An arginine stands out at this site, on a helix near the C-terminus of the target, an ArsR family transcriptional regulator from TACK group archaea. Around it lie leucines, valines and an isoleucine, with glutamates and lysines nearby. The binder was a 120-residue nanobody, numbered sequentially here rather than by an antibody scheme. All structures and binding outcomes below were computed, and none came from an assay.

Target sequence: MSNSFLENPENEIEVLMGDIVRVLGLLLGRLWLSELCSEVSAFRTSLGRPQDFSEKDLKNAIKRLEDLKIVSVEEGLRATFGAPEQDFLVGLNVAVPIIEFLSKDEDVKRYRLLLKGS

Starting nanobody: QVQLQESGGGLVQPGGSLRLSCAASGLTSSNYLMSWYRQAPGKERELVATTSSSTNSAQYADSVKGRFTISRDNAKNTVSLQMNSLKPEDTAVYYCNLMLGDRSDGGPYWGQGTQVTVSS

The predicted pose of the binder on its target:
């Protein structure tokens, strides 16, 4: 089950894995878990899709992506207005198949078109 | 408007070296993915090397690993490809490719290409 979840997800976690990869590919920066949650929700909402996932689901999807070496995860302290909070910084590993997929992806193209209208 | 300009191509003997450069202008984000692709006559364009501004990671096609090194100069928005131990099979037009971490205007963007010829 290498990268098949991008084209043919078999369950909700695999759909979420694909959304994470697409969002990271759109931003190309590292995102804290909390930021990633917001970005995936916005991505789904913009495409007219349910944003039904828990933080636990998001962490599970990220773990699977890390096991596949598609993302890198680093623990750290995220600045807040109060005390720094423990969080996870998530980034996309550059890999030939992922770059090629993202360059052709219809969801990414549609999302970008929707944003250009604003 | 994003623009890419490649330079550094040329004719070199087998075993020689060349350094390609790609200068980018008009960037709307400090997060980007810059890649080198190549296309030999009669063949499909293929990814050669890629680097990310955010993770400092690089990836290479198997055919160039250990011979080519991609590097970035963030102050100049320039990415270079150091090509060592060149072989006739490396002969191709090399293209710079940029994907920006911009939700709406992220590319892909392409340069015009620079010819690399490896011949005795």
């Amino acid at each position: 089950m290498s990268n098949s979840f991008l084209e043919n997800p078999e369950n909700e976690i695999e759909v979420l894995m694909g959304d994470i990869v697409r969002v990271l590919g759109l931003l190309l920066g590292r995102l804290w878990l909390s930021e990633l949650c917001s970005e995936v929700s916005a991505f789904r909402t913009s495409l007219g899709r349910p944003q039904d996932f828990s933080e636990k689901d998001l962490k599970n999807a990220i773990k699977r992506l890390e096991d596949l070496k598609i993302v890198s995860v680093e623990e750290g302290l995220r600045a807040t207005f109060g005390a720094p909070e423990q969080d996870f910084l998530v980034g996309l590993n550059v890999a030939v198949p992922i770059i090629e997929f993202l360059s052709k992806d219809e969801d990414v193209k549609r999302y970008r078109l929707l944003l250009k209208g604003s | 408007q994003v623009q890419l300009q490649e330079s550094g191509g040329g004719l070199v003997q087998p075993g020689g070296s060349l350094r390609l450069s790609c200068a980018a202008s008009g960037l709307t984000s400090s997060n980007y993915l810059m890649s080198w692709y190549r296309q030999a006559p009669g063949k499909e364009r293929e990814l050669v090397a890629t680097t990310s501004s955010s993770t400092n990671s690089a990836q290479y096609a198997d055919s160039v690993k250990g011979r080519f090194t991609i590097s970035r100069d963030n102050a100049k928005n320039t990415v270079s490809l150091q090509m060592n131990s060149l072989k006739p099979e490396d002969t191709a037009v090399y293209y710079c490719n940029l994907m920006l971490g911009d939700r709406s205007d992220g590319g892909p963007y392409w340069g015009q290409g620079t010819q690399v010829t490896v011949s005795s």

Each variant was built on the best design so far, the incumbent, and compared with it. All edits were to the binder. The starting nanobody, which had no reliably modelled position on the target, was the first incumbent.

S54G/D102Y was evaluated first, and the predicted verdict was detrimental. It removed a small polar side chain from CDR2 and traded a CDR3 acid for an aromatic ring. Neither this variant nor the start settled into a dependable pose, so contacts could not explain the decline.

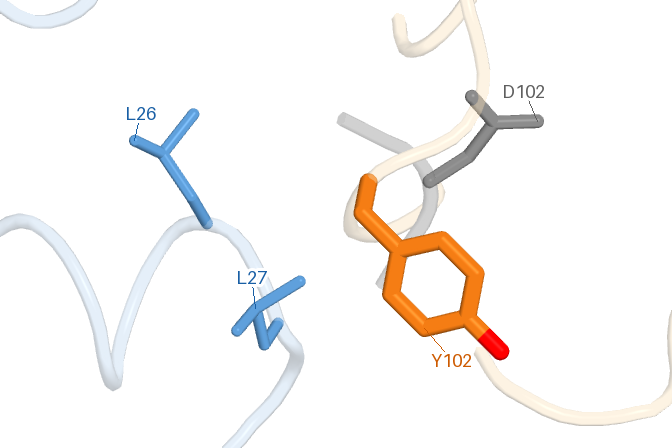
Binder edit D102Y with target L26 and L27, showing the old side chain in gray, the new one in orange and target residues in blue. These views use one predicted model apiece and draw its polar contacts as dashes; a bond that most other predictions lack is treated as absent in the text.

When binding was assessed for S54T/G101F, the variant was predicted to bind less strongly than the incumbent. CDR2 gained a branched side chain, and a flexible CDR3 glycine became a bulky phenylalanine. Placement stayed uncertain, leaving no interface to interpret, and the start was kept.

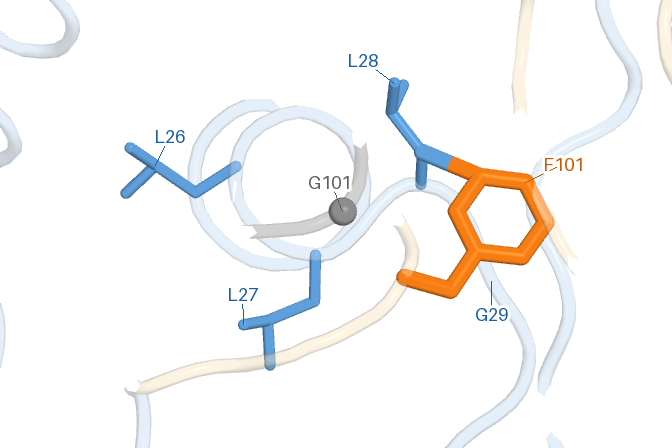
Binder edit G101F with target L26, L27, L28 and G29.

M99D/S104R, both in CDR3, gave what was likely a far better binder than the incumbent. A well-defined complex appeared, in which binder D99 formed a salt bridge with target R112 and binder R104 just grazed target K116. An aspartate suits an arginine neighbor because its carboxylate offers both opposite charge and hydrogen-bond acceptors. That made D99 the more plausible contributor, although the edits were not tested apart. Both were carried forward.

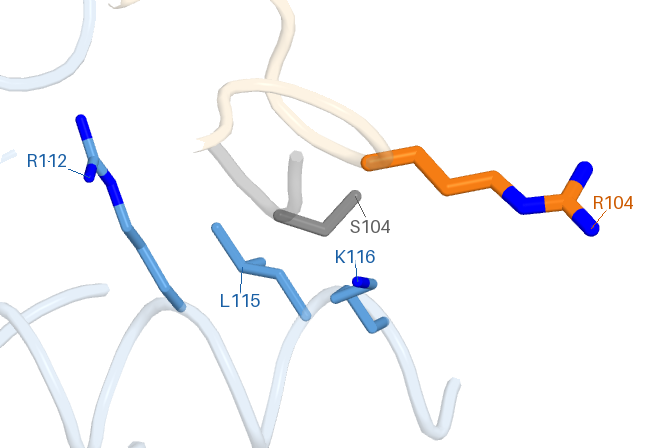
Binder edit S104R with target R112, L115 and K116.

Introducing D99N/R103I brought a large decline in predicted binding. In the incumbent, D99 paired with target R112, while CDR3 residue R103 lay against target L27 and formed a salt bridge with target E39. Asparagine kept the shape of aspartate without its charge, and isoleucine could offer only hydrophobic contact. The variant had no reliable pose, plausibly because both ion pairs were removed at once, and it was dropped.

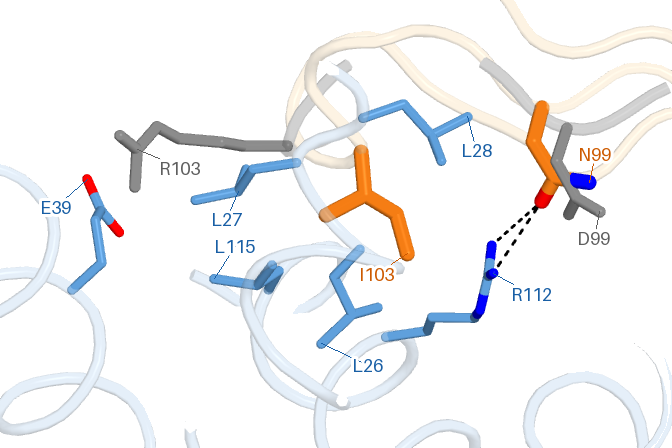
Binder edits R103I and D99N with target L27, E39, R112 and L115.

Modeling suggested that, upon T50W/D99E, the binder lost much of its affinity for the target. T50 in CDR2 had only brushed target V94 and V96, and D99 had held the bridge to target R112. With the pose now unresolved, the cause was open. Tryptophan may have been too large beside the valines, or the extra methylene of glutamate may have misplaced the charge. Keeping an acid at 99 was not enough to save this pair.

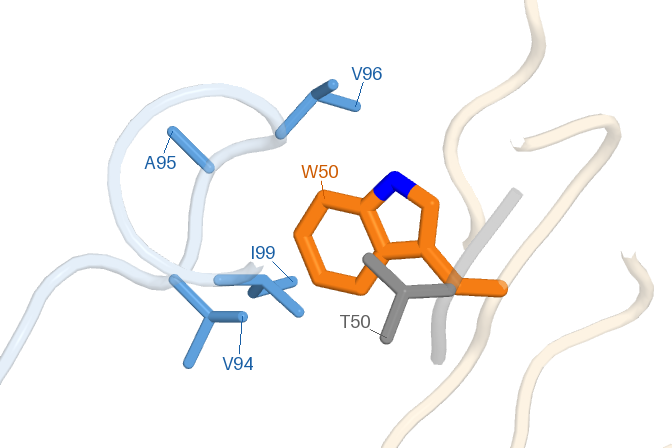
Binder edit T50W with target V94, A95, V96 and I99.

Edited by Q59W/R103M, the binder was expected to hold the target far less strongly. Q59 in CDR2 had rested on target V94, and R103 had engaged target L27 and E39. Methionine can mimic the aliphatic stem of arginine but cannot pair with a glutamate. The complex again became uncertain, which fitted a need for positive charge at 103, though the bulk of W59 could also have been responsible. The incumbent stayed.

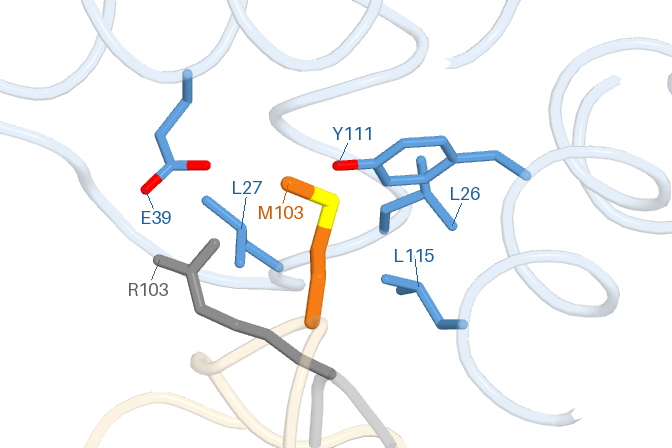
Binder edit R103M with target L26, L27, E39, Y111 and L115.

For Y32F/G101S, the computed verdict was strongly detrimental. Y32 in CDR1 had made glancing contact with target L28, and G101 in CDR3 had skimmed target L26, L27 and L28. Losing a hydroxyl at one position and adding a small side chain at the other left no trustworthy pose. Those light contacts explained little, but glycine may have allowed a close approach or a backbone conformation that serine could not.

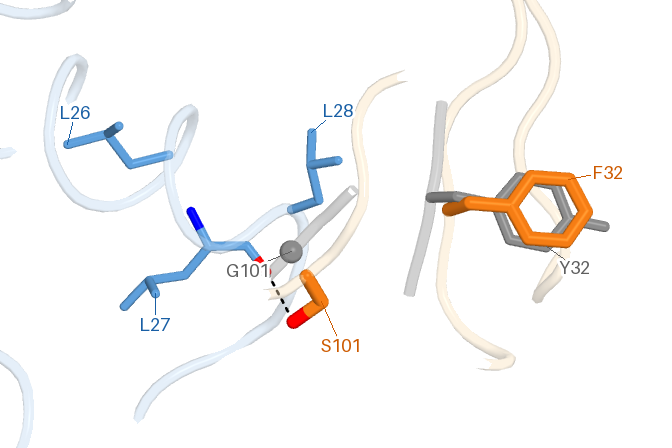
Binder edits G101S and Y32F with target L26, L27 and L28.

Binding was next assessed for the CDR3 pair D99Y/G106S, and this variant was predicted to bind less strongly than the incumbent. Its pose held. Y99 leaned on target R112 in place of the salt bridge, and S106 hydrogen-bonded to that same arginine, which G106 had only grazed. An aromatic ring can lie favorably against an arginine, but these new contacts apparently did not repay the lost ion pair. Neither edit was kept.

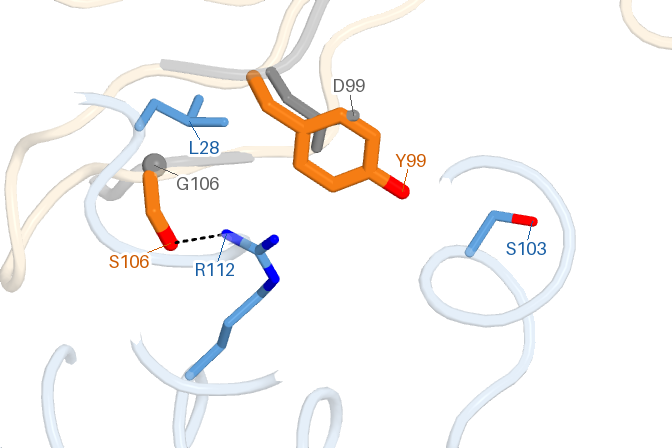
Binder edits D99Y and G106S with target L28, S103 and R112.

With S52A/L100F, the nanobody was likely a better binder than the incumbent. In CDR2, S52 had been marginally in touch with target V94, and A52 made no consistent contact. In CDR3, L100 had only skirted target L26 and L28, whereas F100 nestled against both and also reached target L102 and R112. The broader ring seemed to fill a space between the leucines and the arginine that leucine had left partly empty. The contacts pointed toward F100, without excluding help from A52, and both joined the incumbent.

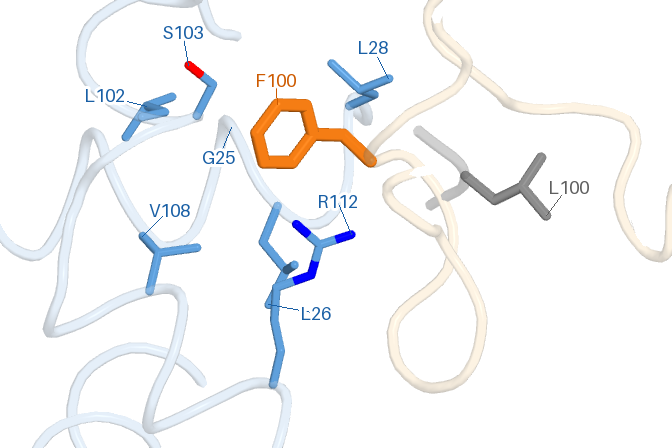
Binder edit L100F with target L26, L28, L102 and R112 among the surrounding residues.

Introducing F100L/R104K produced a decline in modelled binding. Position 100 fell back to faint contact with target L26 and L28. R104, which in this incumbent hydrogen-bonded to the backbone of target L115, gave way to a lysine lying against target K116. Binder P108 picked up contact with target R112, but the backbone hydrogen bonds from binder G101 to target L26 and from binder G106 to target R112 disappeared. This fitted the idea that the ring helped seat the whole loop, although the lysine edit confounded the comparison. F100 and R104 stayed.

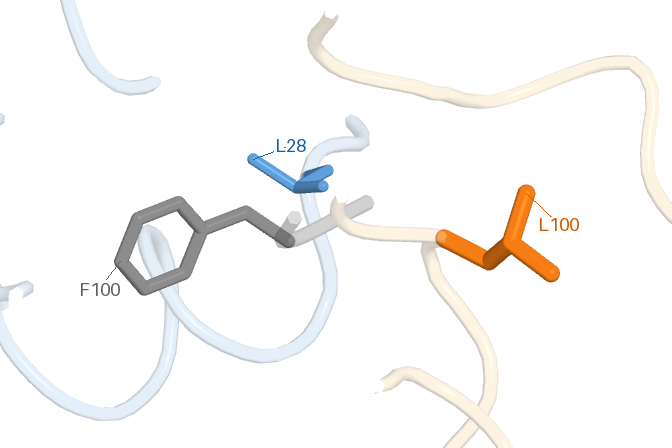
Binder edit F100L with target L28, the old binder laid onto the new pose.

Upon N31G/G106S, modeling suggested that the binder lost affinity for the target. N31 in CDR1 had hydrogen-bonded to the backbone of target L27, while G31 merely brushed target L28. The backbone of G106 had bonded to target R112, but S106 made only slight contact with that residue and target L26. Binder R104 also lost its bond to target L115. The thinner hydrogen-bond network was a reasonable explanation, and the variant was set aside.

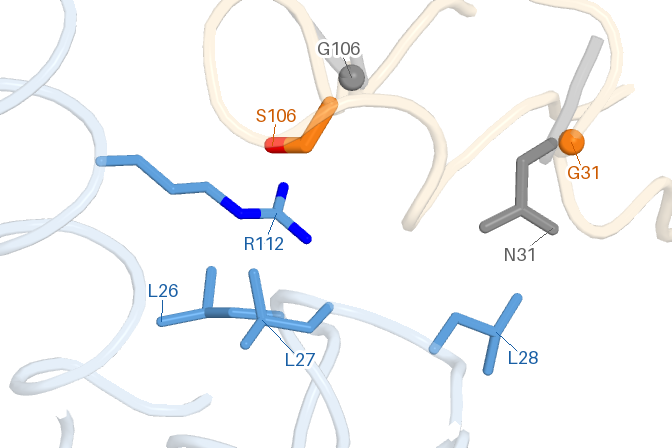
Binder edits G106S and N31G with target L26, L27, L28 and R112.

Once edited by D99G/G101R, the binder was predicted to bind far less strongly. D99 had supplied the salt bridge to target R112, and G101 a backbone-to-backbone hydrogen bond with target L26. The variant removed the acid and put a long, positive side chain where the main chains met. Either change might have accounted for the loss of a defined pose, and the incumbent was retained.

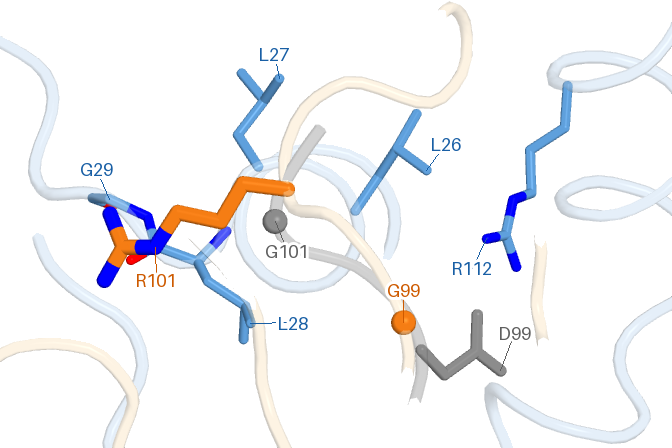
Binder edits G101R and D99G with target L26, L27, L28 and R112, the variant laid onto the earlier design's pose.

The predicted verdict on L33N/T50I was strongly detrimental. L33 in CDR1 had sat against target L28 and I99, while T50 had lightly met target V94 and V96. The variant could not be placed with any certainty. A polar amide is a poor match for two aliphatic side chains, so L33N was a natural suspect. Still, both enlargements of T50 had occurred in variants that fared badly, so crowding there was also possible.

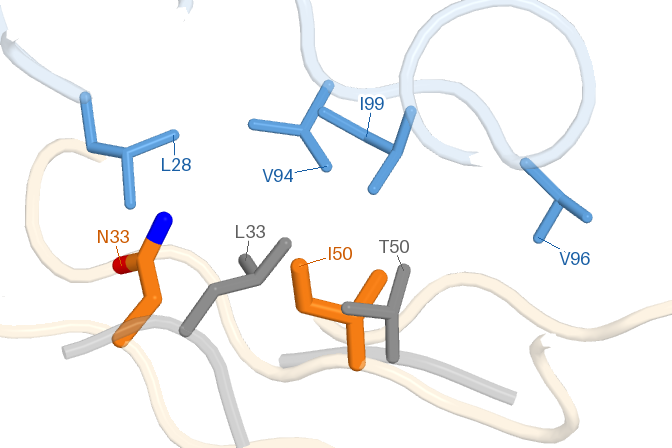
Binder edits L33N and T50I with target L28, V94, V96 and I99.

Assessed for binding, the Y32L/R104Y variant was predicted to bind more strongly than the incumbent. Y32 had just reached target L28, and L32 had no persistent target contact. Y104 rested on target L115, replacing the hydrogen bond that R104 had made to its backbone. Binder F100 gained target S103 and gave up target L26, and binder N31 lost its bond to target L27. A ring against a leucine, with less positive charge near target K116, may have outweighed these losses, though an indirect effect of L32 could not be excluded. This variant became the incumbent.

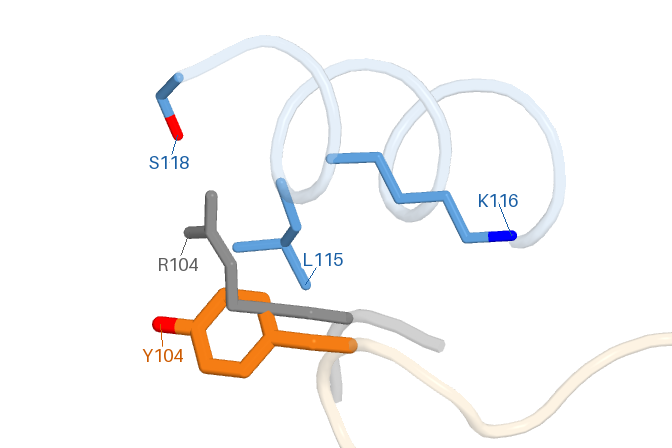
Binder edit R104Y with target L115, K116 and S118.

F100G/G101E left what was likely a far poorer binder than the incumbent. F100 had been lodged among target L28, L102, S103 and R112, and G101 had bonded to the backbone of target L26. The edits stripped away the ring and set a carboxylate beside a run of leucines. No dependable pose remained, consistent with lost packing, an ill-placed charge or both.

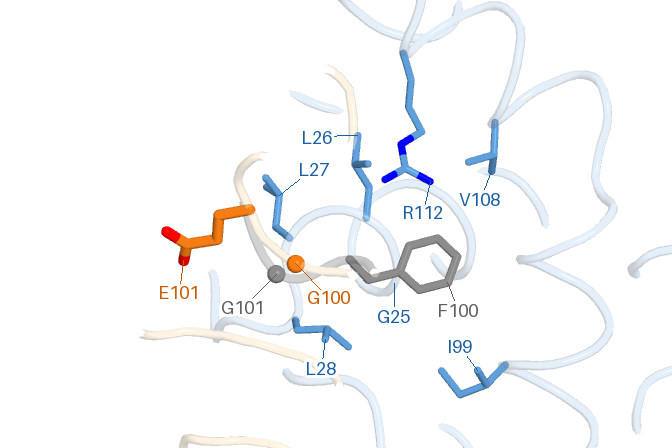
Binder edits F100G and G101E with target L26, L27, L28 and R112, the variant laid onto the earlier design's pose.

Introducing F100W/G107E led to a steep fall in predicted binding. F100 had fitted between the target's leucines and R112, and the backbone of G107 in CDR3 had hydrogen-bonded to that arginine. Tryptophan kept the aromatic character and glutamate offered a complementary charge, yet the pose became unreliable. The larger ring may have overfilled the space, or a side chain at 107 may have distorted the loop. Both edits were discarded.

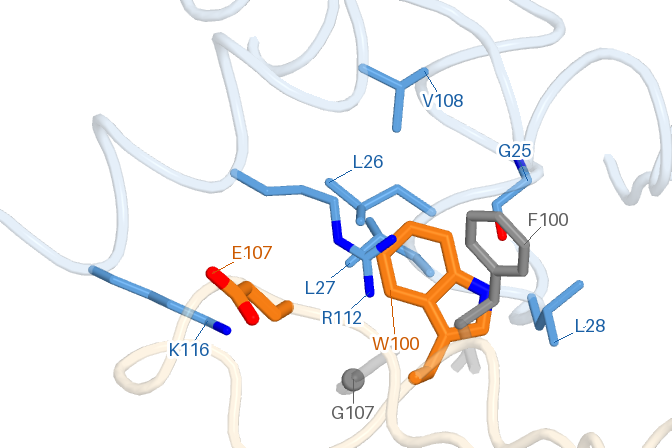
Binder edits F100W and G107E with target L26, L28, V108 and R112, the variant laid onto the earlier design's pose.

The best design overall carried Y32L/S52A/M99D/L100F/S104Y. It was predicted to bind far better than the start, with a confidently modelled interface.

Final nanobody: QVQLQESGGGLVQPGGSLRLSCAASGLTSSNLLMSWYRQAPGKERELVATTASSTNSAQYADSVKGRFTISRDNAKNTVSLQMNSLKPEDTAVYYCNLDFGDRYDGGPYWGQGTQVTVSS

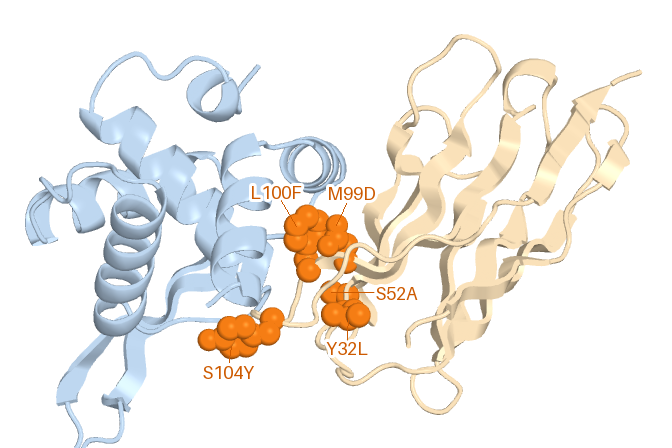
The whole final complex, with the target pale blue, the binder pale orange and the side chains that differ from the start as orange spheres.

The predictions favored a CDR3 organized around target R112, with aspartate at binder 99 for the salt bridge, phenylalanine at 100 against the arginine and target L28, L102 and S103, and glycines at 106 and 107 offering backbone hydrogen bonds. They also favored glycine at 101, bonded to the backbone of target L26, and arginine at 103, pairing with target E39 while lying on target L27 and L115. Tyrosine at 104 added contact with L115.

Outside CDR3, the favored design used binder L33 to cover target L28 and I99, and binder Q59 to meet target V94 and A95. Its framework took part too, although no edit tested it. Binder L47 lay on target V96, I99 and E100, with a backbone hydrogen bond to E100, and binder E44 paired with target K104.

The predictions disfavored variants that replaced D99, even with glutamate, removed the charge at 103, or moved from phenylalanine to a smaller or larger residue at 100. The same held for adding side chains at 101, 106 or 107, making 33 polar, or adding bulk at 50 or 59. Because every edit came with a partner, these preferences were inferred from pairs and their contacts rather than established one position at a time.